Student: The target is a lipoprotein from Gammaproteobacteria.

Target sequence: MKKLLAVCVIGLASFLSGCGDDGIYGSYVNKQYGVKLDVQKDVIKFRDSVFTVKEWDESKKPVYIARTQNKDLGSWTFKIEKVKQGVVYQGAVFEKD

Starting nanobody: QWQLVESGGGLVQAGGSLRLSCTASGFTVSTVNMGWYRQTAGNEREWVAFIDPNGYTVYADSVEGRFTISRDNAKNTVYLQMNSLKPEDTAVYYCAAFRFNRALLRITRYWGQGTPVTVSS

Modelled complex:
């Protein structure tokens, strides 16, 4: 059985503190290219685009998978791995900001 | 180089069905996010349906329950089955594929040339 994403009753007051282990939510930057990745429970911001999170799959930690929607791209799946200095996305390190 | 060729568009009566095809070359459709968009004159392209490498699908509210995206990996083709068509579904339909450009940390979208669909009342 997959671990339920955000199953705990974390209302609007809990946007700053995720339901999981708080390990993935945060602001990150790839210093080589200056590209920002902001990960929140209901929203992921990547570069200039905002993605509404529809579902988290946290069953394969330290890998977190978010299914998202964006008005210009339609659907996008973020596969993000938690690491010591931040996260890895698409093979690039994004350090905690 | 990535190329997408749509086919299957045409004229159909309201309530009818139509199946669009998108054949890809230069990549394998099962390894990337694929989608369908549509566009009416004077408006932005809007997304319709997407399928990811794991087979997970998502639909725009306006088509959910009526349209189905699928793929046939042997033919390297993505389909859009459109049922219960309405005049509001009249548009040019575009296949899209999404490449993550690691040199720029950017999502690049590739389009086909489009296939027109007209739904008459």
């Amino acid at each position: 059985m997959k671990k339920l994403l955000a199953v705990c009753v974390i209302g609007l007051a809990s946007f700053l503190s995720g339901c999981g282990d708080d390990g993935i939510y945060g602001s990150y930057v790839n210093k080589q290219y200056g590209v920002k990745l902001d990960v929140q429970k209901d929203v992921i911001k990547f570069r200039d685009s905002v993605f509404t999170v529809k579902e988290w799959d946290e069953s394969k930690k330290p890998v977190y998978i978010a299914r998202t929607q964006n008005k210009d791209l339609g659907s996008w799946t973020f596969k993000i791995e938690k690491v010591k200095q931040g996260v890895v996305y698409q093979g690039a390190v994004f350090e905690k900001d | 180089q990535w190329q997408l060729v749509e086919s299957g568009g045409g004229l159909v009566q309201a309530g009818g069905s139509l199946r669009l095809s998108c054949t890809a070359s230069g990549f394998t459709v099962s390894t990337v996010n694929m989608g369908w968009y549509r566009q009416t004159a004077g408006n932005e392209r809007e997304w319709v349906a997407f399928i990811d490498p794991n087979g997970y699908t998502v639909y725009a509210d306006s088509v959910e329950g009526r349209f189905t995206i699928s793929r046939d990996n042997a033919k390297n083709t993505v389909y859009l089955q459109m049922n219960s068509l309405k005049p509001e579904d009249t548009a040019v339909y575009y296949c899209a594929a999404f490449r993550f450009n690691r040199a720029l940390l950017r999502i690049t979208r590739y389009w086909g040339q489009g296939t027109p669909v007209t739904v008459s009342s």

Tutor: All structures and binding outcomes here are computed predictions, not measurements.

Student: Numbering sequentially along each chain, the first variant is Arg102Tyr + Ala103Arg in the binder's CDR3. Arg102 hydrogen-bonds to the backbone of target Gln90, and Ala103 grazes target Tyr33. What happens?

Tutor: Predicted binding is weaker, so the start remains the incumbent. Tyr102 packs against Gln90 and hydrogen-bonds to it, while Arg103 still only grazes Tyr33. Losing arginine's backbone bond may matter, but either swap could be responsible.

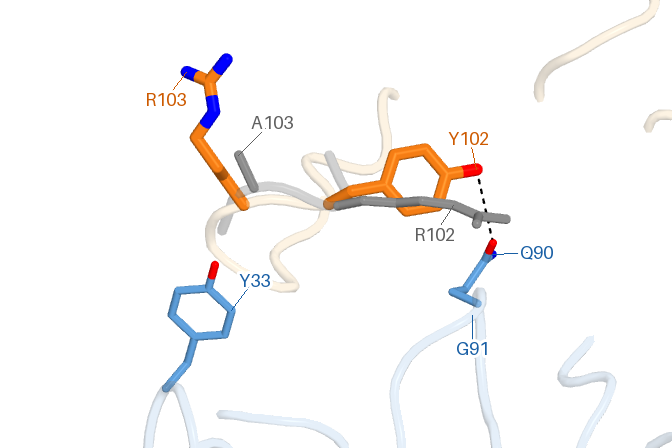
Arg102Tyr + Ala103Arg near target Tyr33, Gln90 and Gly91, with old side chains gray, new ones orange and target residues blue. Throughout, dashed lines are the polar contacts of just the one model drawn; the text counts only contacts that most of the models share.

Student: What about Tyr56Asp + Arg106Leu? In CDR2, Tyr56 packs against target Arg67 and hydrogen-bonds to it. In CDR3, Arg106 lies against target Arg47 despite their like charges.

Tutor: This pair comes out behind in the prediction. Asp56 forms a salt bridge with Arg67 and Leu106 touches Arg47, but framework Tyr37 loses its bond to the backbone of target Leu73. Better charge matching apparently cannot replace what is removed.

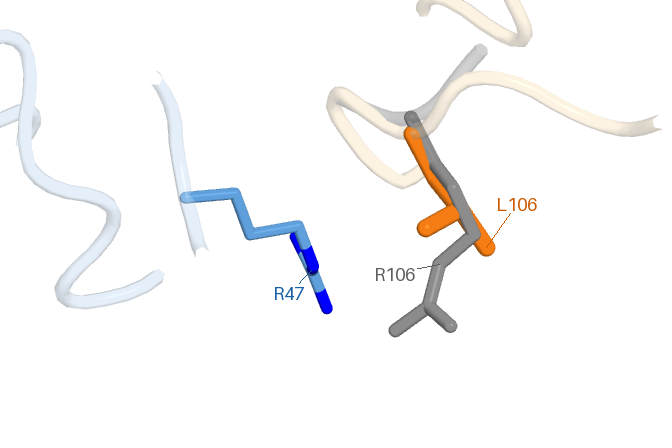
Arg106Leu beside target Arg47.

Student: And Arg106Gly alone, removing the side chain next to target Arg47?

Tutor: It is a predicted loss. Glycine hardly reaches Arg47, which suggests that a long side chain is worth the charge repulsion. Glycine may also loosen the loop.

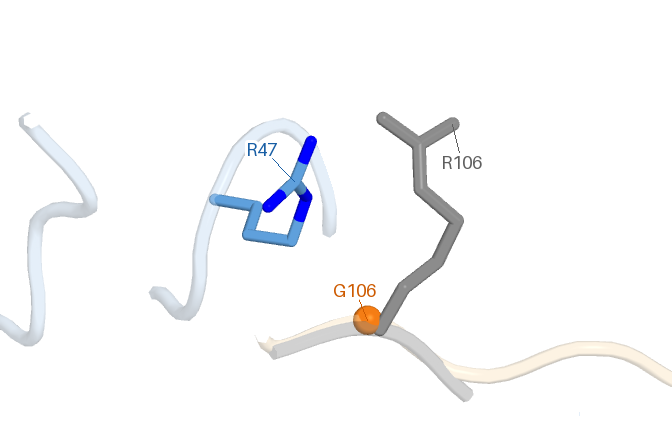
Arg106Gly beside target Arg47.

Student: Ile107 in CDR3 rests on target Leu73 and Trp76. How does Ile107Trp fare?

Tutor: Predicted binding is reduced. Tryptophan keeps Trp76 and reaches target Phe46 and Gln90, but leaves Leu73. Binder Tyr37 loses its Leu73 bond and binder Phe100 loses target Tyr89, so the bulky ring probably disturbs its neighbours.

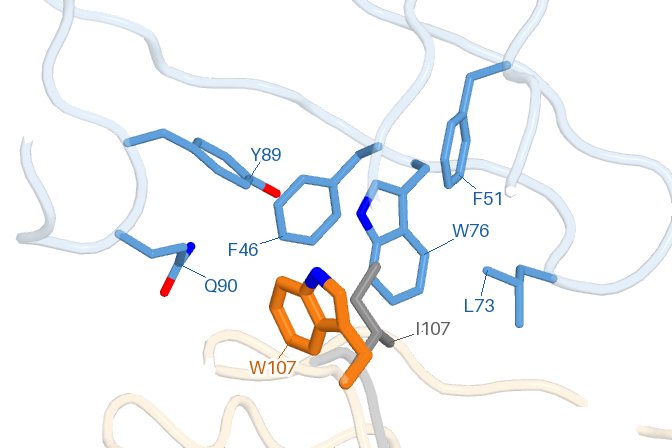
Ile107Trp among target Phe46, Leu73, Trp76, Tyr89 and Gln90.

Student: Next is Asn54Asp + Thr57Ile, at CDR2 positions with no consistent target contact.

Tutor: This variant comes out ahead in the prediction and becomes the incumbent. Asp54 forms salt bridges with target Arg67 and Lys79. Binder Asp52 also pairs with Arg67, and binder Val58 settles on target Ser75. Ile57 still makes no lasting contact, so an acid facing this basic patch is the likelier cause, although neither swap appears alone.

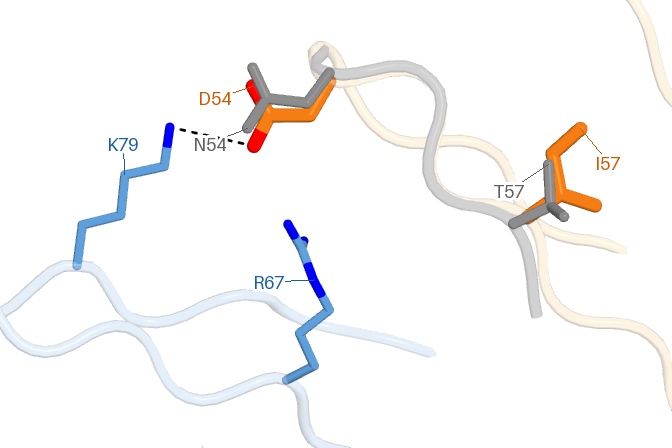
Asn54Asp + Thr57Ile with target Arg67 and Lys79.

Student: On that background, what does Arg102Leu do? The arginine bonds to the backbone of target Gln90.

Tutor: Predicted binding is much weaker. Leucine only brushes target Tyr33 and Gln90, and binder Leu105 loses its backbone bond to target Arg47, though it gains target Phe94. Leucine's side chain cannot donate a hydrogen bond, which may be what holds this stretch of loop in place.

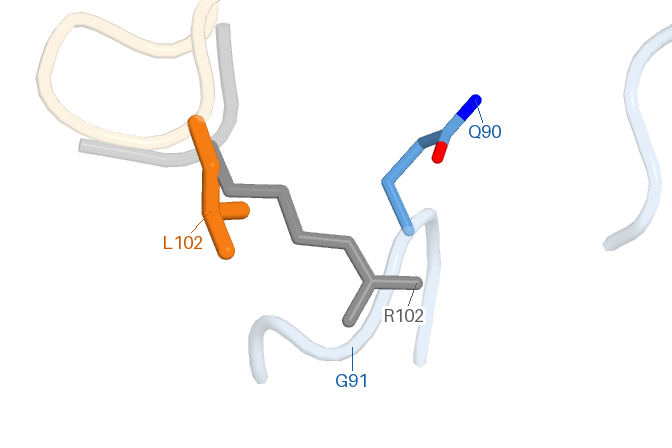
Arg102Leu near target Gln90 and Gly91.

Student: Binder Val58 now sits on target Ser75. What of Val58Tyr?

Tutor: It is predicted to bind more weakly. Tyrosine keeps Ser75 and adds target Gln69, but the salt bridge from binder Asp52 to target Arg67 disappears. The ring may nudge CDR2 out of position.

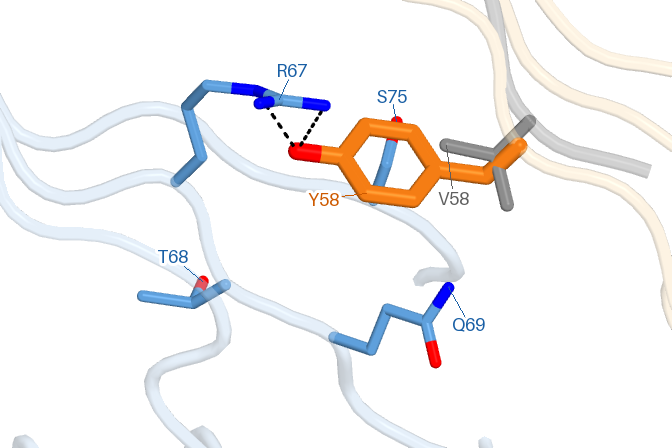
Val58Tyr near target Arg67, Gln69 and Ser75.

Student: Phe50Leu + Phe100Gly changes two rings. Phe50 in CDR2 touches target Ser75, while Phe100 in CDR3 lies against target Phe46, Tyr89 and Gln90.

Tutor: The predicted loss is large, and the binder cannot be placed reliably, so its new contacts are unknown. Stripping the ring from that aromatic patch is a plausible cause, but this variant cannot separate the swaps.

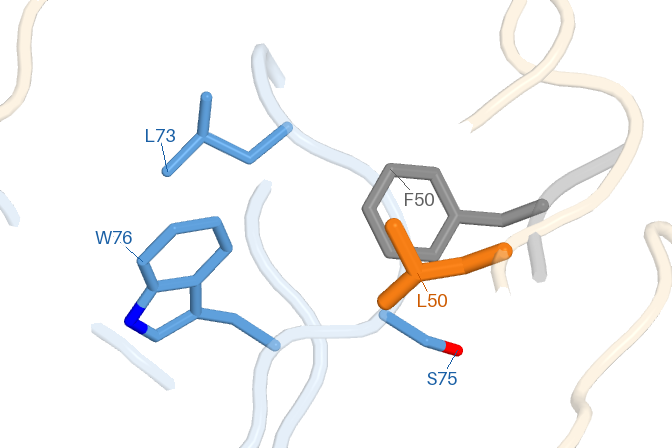
Phe50Leu with target Leu73, Ser75 and Trp76.

Student: How about Val58Met + Arg106Leu, where valine touches target Ser75 and arginine is near target Arg47?

Tutor: It falls behind the incumbent in the prediction. Met58 keeps Ser75 and Leu106 meets Arg47, but binder Ala103 loses its backbone bond to target Tyr33. Again, removing the like charge brings no net benefit, though methionine may share the blame.

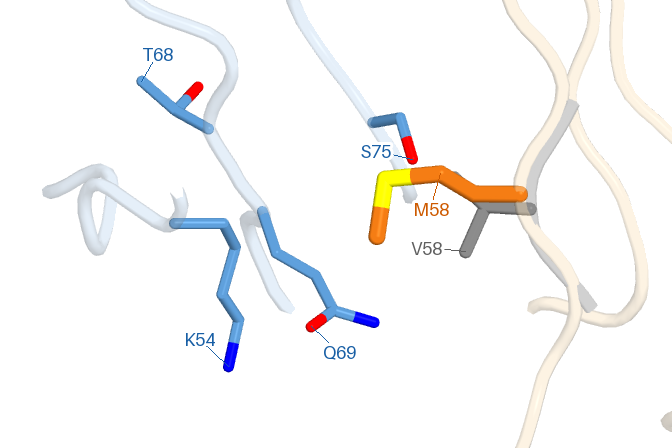
Val58Met near target Thr68, Gln69 and Ser75.

Student: And Phe50Val alone, replacing the ring on target Ser75?

Tutor: Predicted binding is improved, and Val50 joins the incumbent. It only skims target Leu73, Gly74 and Ser75, so the contacts do not explain the result. Perhaps a smaller side chain lets this target strand sit more comfortably.

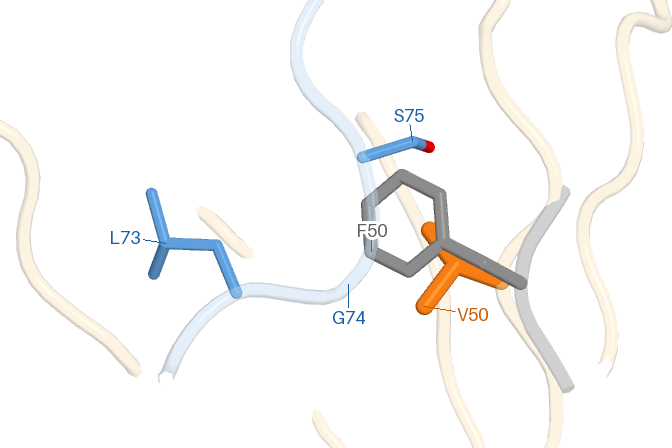
Phe50Val facing target Leu73, Gly74 and Ser75.

Student: Binder Phe100 now contacts target Phe46, Trp76, Tyr89 and Gln90. What does Phe100Leu give?

Tutor: A predicted loss. Leucine retains Phe46 and Gln90 but lets go of Trp76 and Tyr89. A broad, flat ring seems to span this patch better than a branched chain.

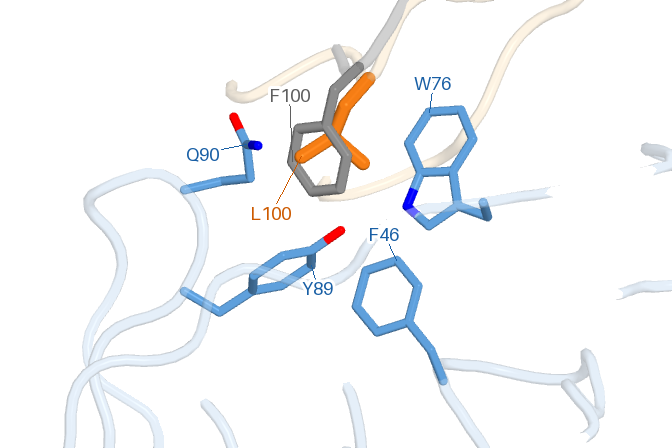
Phe100Leu among target Phe46, Trp76, Tyr89 and Gln90.

Student: Consider Leu105Lys + Arg106Lys. Leu105 nestles among target Asn30, Tyr33, Val35 and Ala92, and its backbone bonds to target Arg47, near binder Arg106.

Tutor: Predicted binding is sharply reduced, with no trustworthy arrangement of the complex. A charge in leucine's largely nonpolar niche would probably be costly, though both swaps are in play.

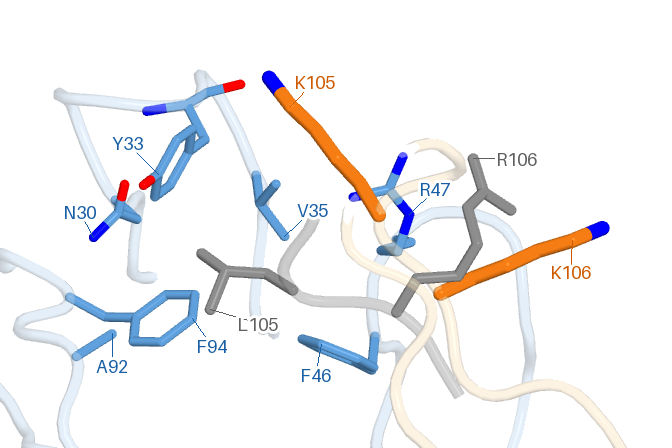
Leu105Lys + Arg106Lys laid onto the incumbent's pose, with target Asn30, Tyr33, Val35, Arg47 and Ala92.

Student: Then what does Arg106Lys do by itself, next to target Arg47?

Tutor: Predicted binding is essentially unchanged, and the incumbent keeps arginine. Lysine lies against Arg47, so either long, basic side chain seems acceptable. That points to Leu105Lys as the damaging half of the previous pair.

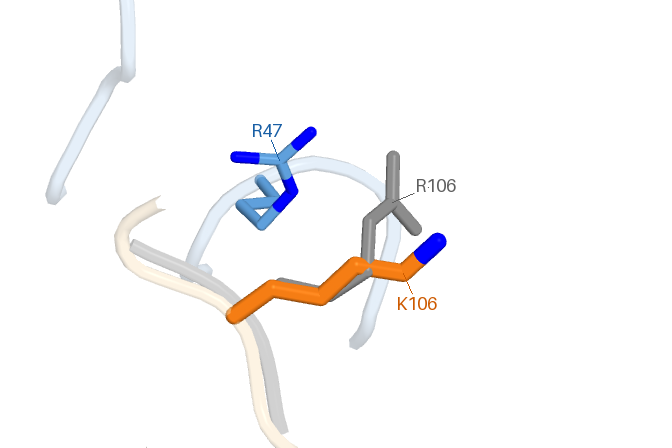
Arg106Lys beside target Arg47.

Student: What about Val50Phe + Phe100Leu? Val50 skims target Leu73 through Ser75, and Phe100 covers target Phe46, Trp76, Tyr89 and Gln90.

Tutor: It comes out far behind in the prediction. Phe50 returns to Ser75, Leu100 loses Trp76, and binder Leu105 trades target Tyr33 for Phe46 and Phe94. The drop exceeds that of Phe100Leu alone, which supports valine at 50.

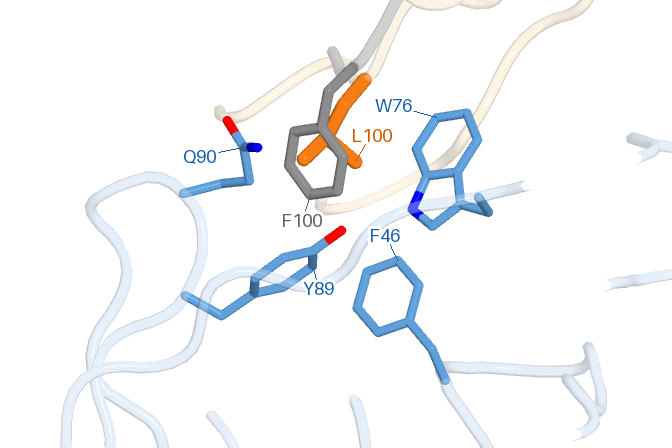
Phe100Leu with target Phe46, Trp76, Tyr89 and Gln90.

Student: Ile107Tyr changes the residue resting on target Leu73 and Trp76. How does it compare?

Tutor: It is predicted to bind far more weakly. Tyrosine keeps both contacts and adds a hydrogen bond to target Ser49, while binder Arg109 loses its packing against Leu73. That hardly explains so large a drop, although the longer, more polar ring may fit poorly.

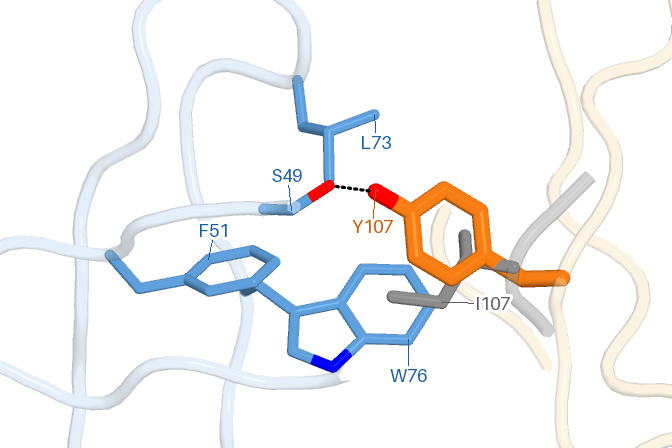
Ile107Tyr among target Ser49, Phe51, Leu73 and Trp76.

Student: Leu104 in CDR3 bonds to target Arg47 through its backbone. What follows from Leu104Phe?

Tutor: The two are about level in the prediction, so leucine stays. Phenylalanine keeps the bond and adds contact with target Tyr33, while binder Arg102 shifts its packing from target Gln90 to Gly91. The backbone probably does the main work at 104.

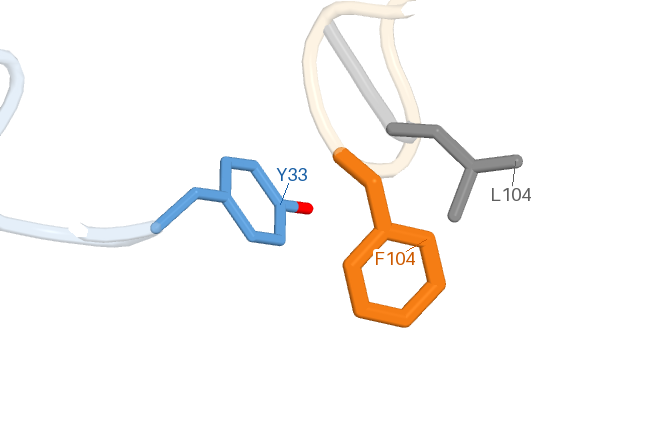
Leu104Phe beside target Tyr33.

Student: And Ile107Ser, again at the contact with target Leu73 and Trp76?

Tutor: That brings a large predicted loss. Serine scarcely reaches Trp76, and neither it nor binder Arg109 packs against Leu73. It is probably too small and polar to cover this hydrophobic surface.

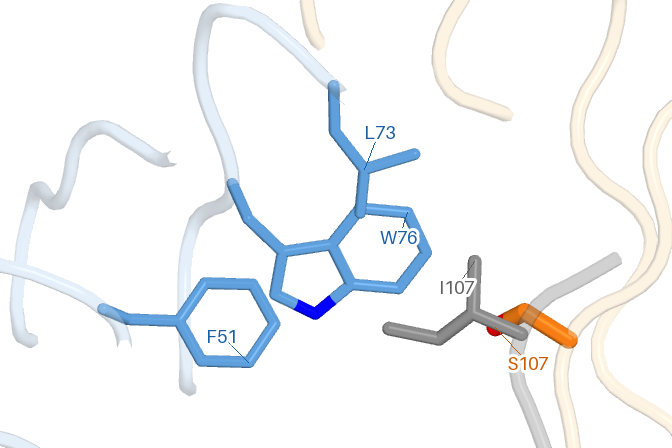
Ile107Ser near target Phe51, Leu73 and Trp76.

Student: Next comes Phe100Arg + Leu104Ile. Phe100 spans the target's aromatic patch, and Leu104 has its backbone bond to target Arg47.

Tutor: Predicted binding is much weaker. Ile104 keeps that bond. Arg100 touches target Trp76 and Gln90 but loses Phe46 and Tyr89, and binder Ile107 slips off target Leu73. Given the single swaps at these positions, arginine is the likelier culprit.

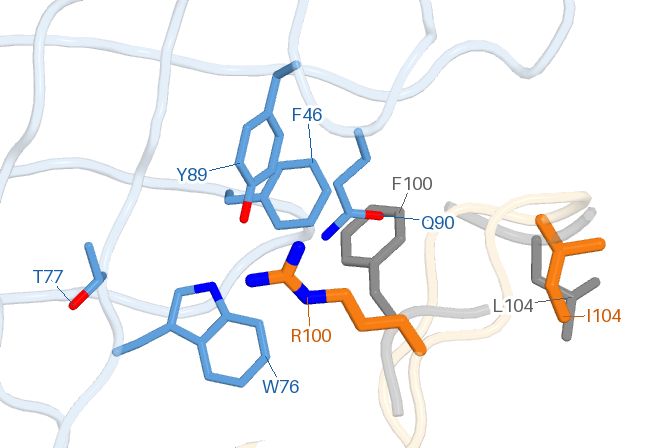
Phe100Arg + Leu104Ile with target Phe46, Trp76, Tyr89 and Gln90.

Student: Phe98 in CDR3 leans on target Leu73. What does Phe98Val do?

Tutor: It yields a predicted gain and becomes the incumbent. Val98 packs against target Trp76 instead, and binder Ile107 now also reaches target Phe46 and Phe51, although binder Arg102 loses its packing against target Gln90. Removing the ring may let Ile107 settle deeper.

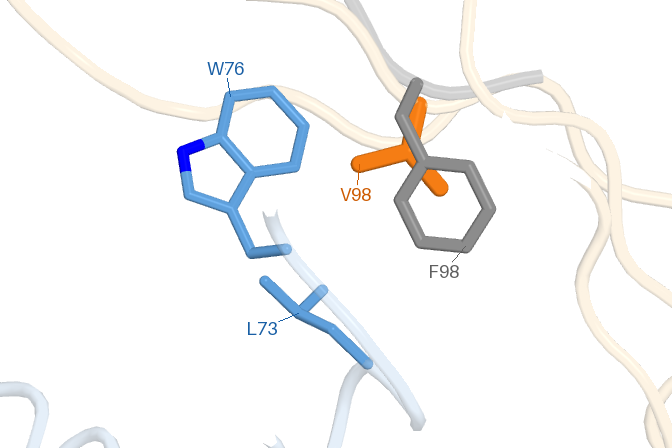
Phe98Val near target Leu73 and Trp76.

Student: Which design is best overall?

Tutor: The one carrying Phe50Val + Asn54Asp + Thr57Ile + Phe98Val. Its predicted binding is far stronger than the start's, and its interface is modelled with confidence.

Its sequence: QWQLVESGGGLVQAGGSLRLSCTASGFTVSTVNMGWYRQTAGNEREWVAVIDPDGYIVYADSVEGRFTISRDNAKNTVYLQMNSLKPEDTAVYYCAAVRFNRALLRITRYWGQGTPVTVSS

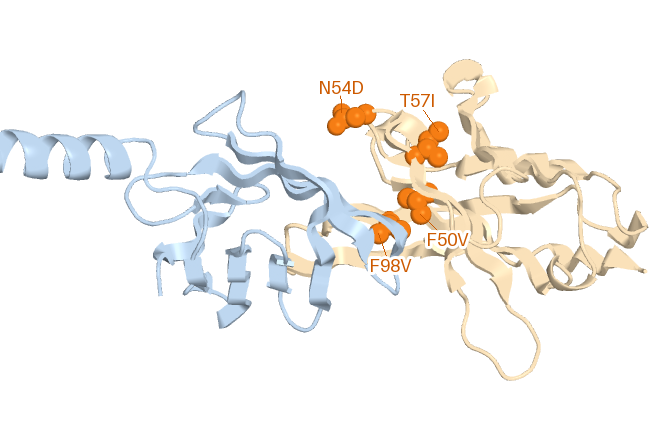
The whole final complex, with the target pale blue, the binder pale orange and side chains that differ from the start as orange spheres.

Student: So what does this target want from a binder?

Tutor: The predictions favor a closely fitted hydrophobic CDR3. That means an aromatic Phe100 across target Phe46, Trp76 and Tyr89, a nonpolar Leu105 among target Tyr33, Val35 and Ala92, and a medium, branched Ile107 on target Leu73 and Trp76. At binder positions 50 and 98, compact valine does better than phenylalanine.

Around that core, they favor acidic Asp52 and Asp54 facing the target's Arg67 and Lys79 patch, and Arg102 bonding to the backbone of target Gln90 and Gly91. Binder position 106 accepts arginine or lysine despite the nearby positive charge, and 104 accepts leucine or phenylalanine.

They argue against shrinking or charging position 100, charging 105, putting leucine at 102 or glycine at 106, enlarging 58, and placing either a large ring or a small polar residue at 107. An added contact appears to be worth little if it dislodges the ones around it.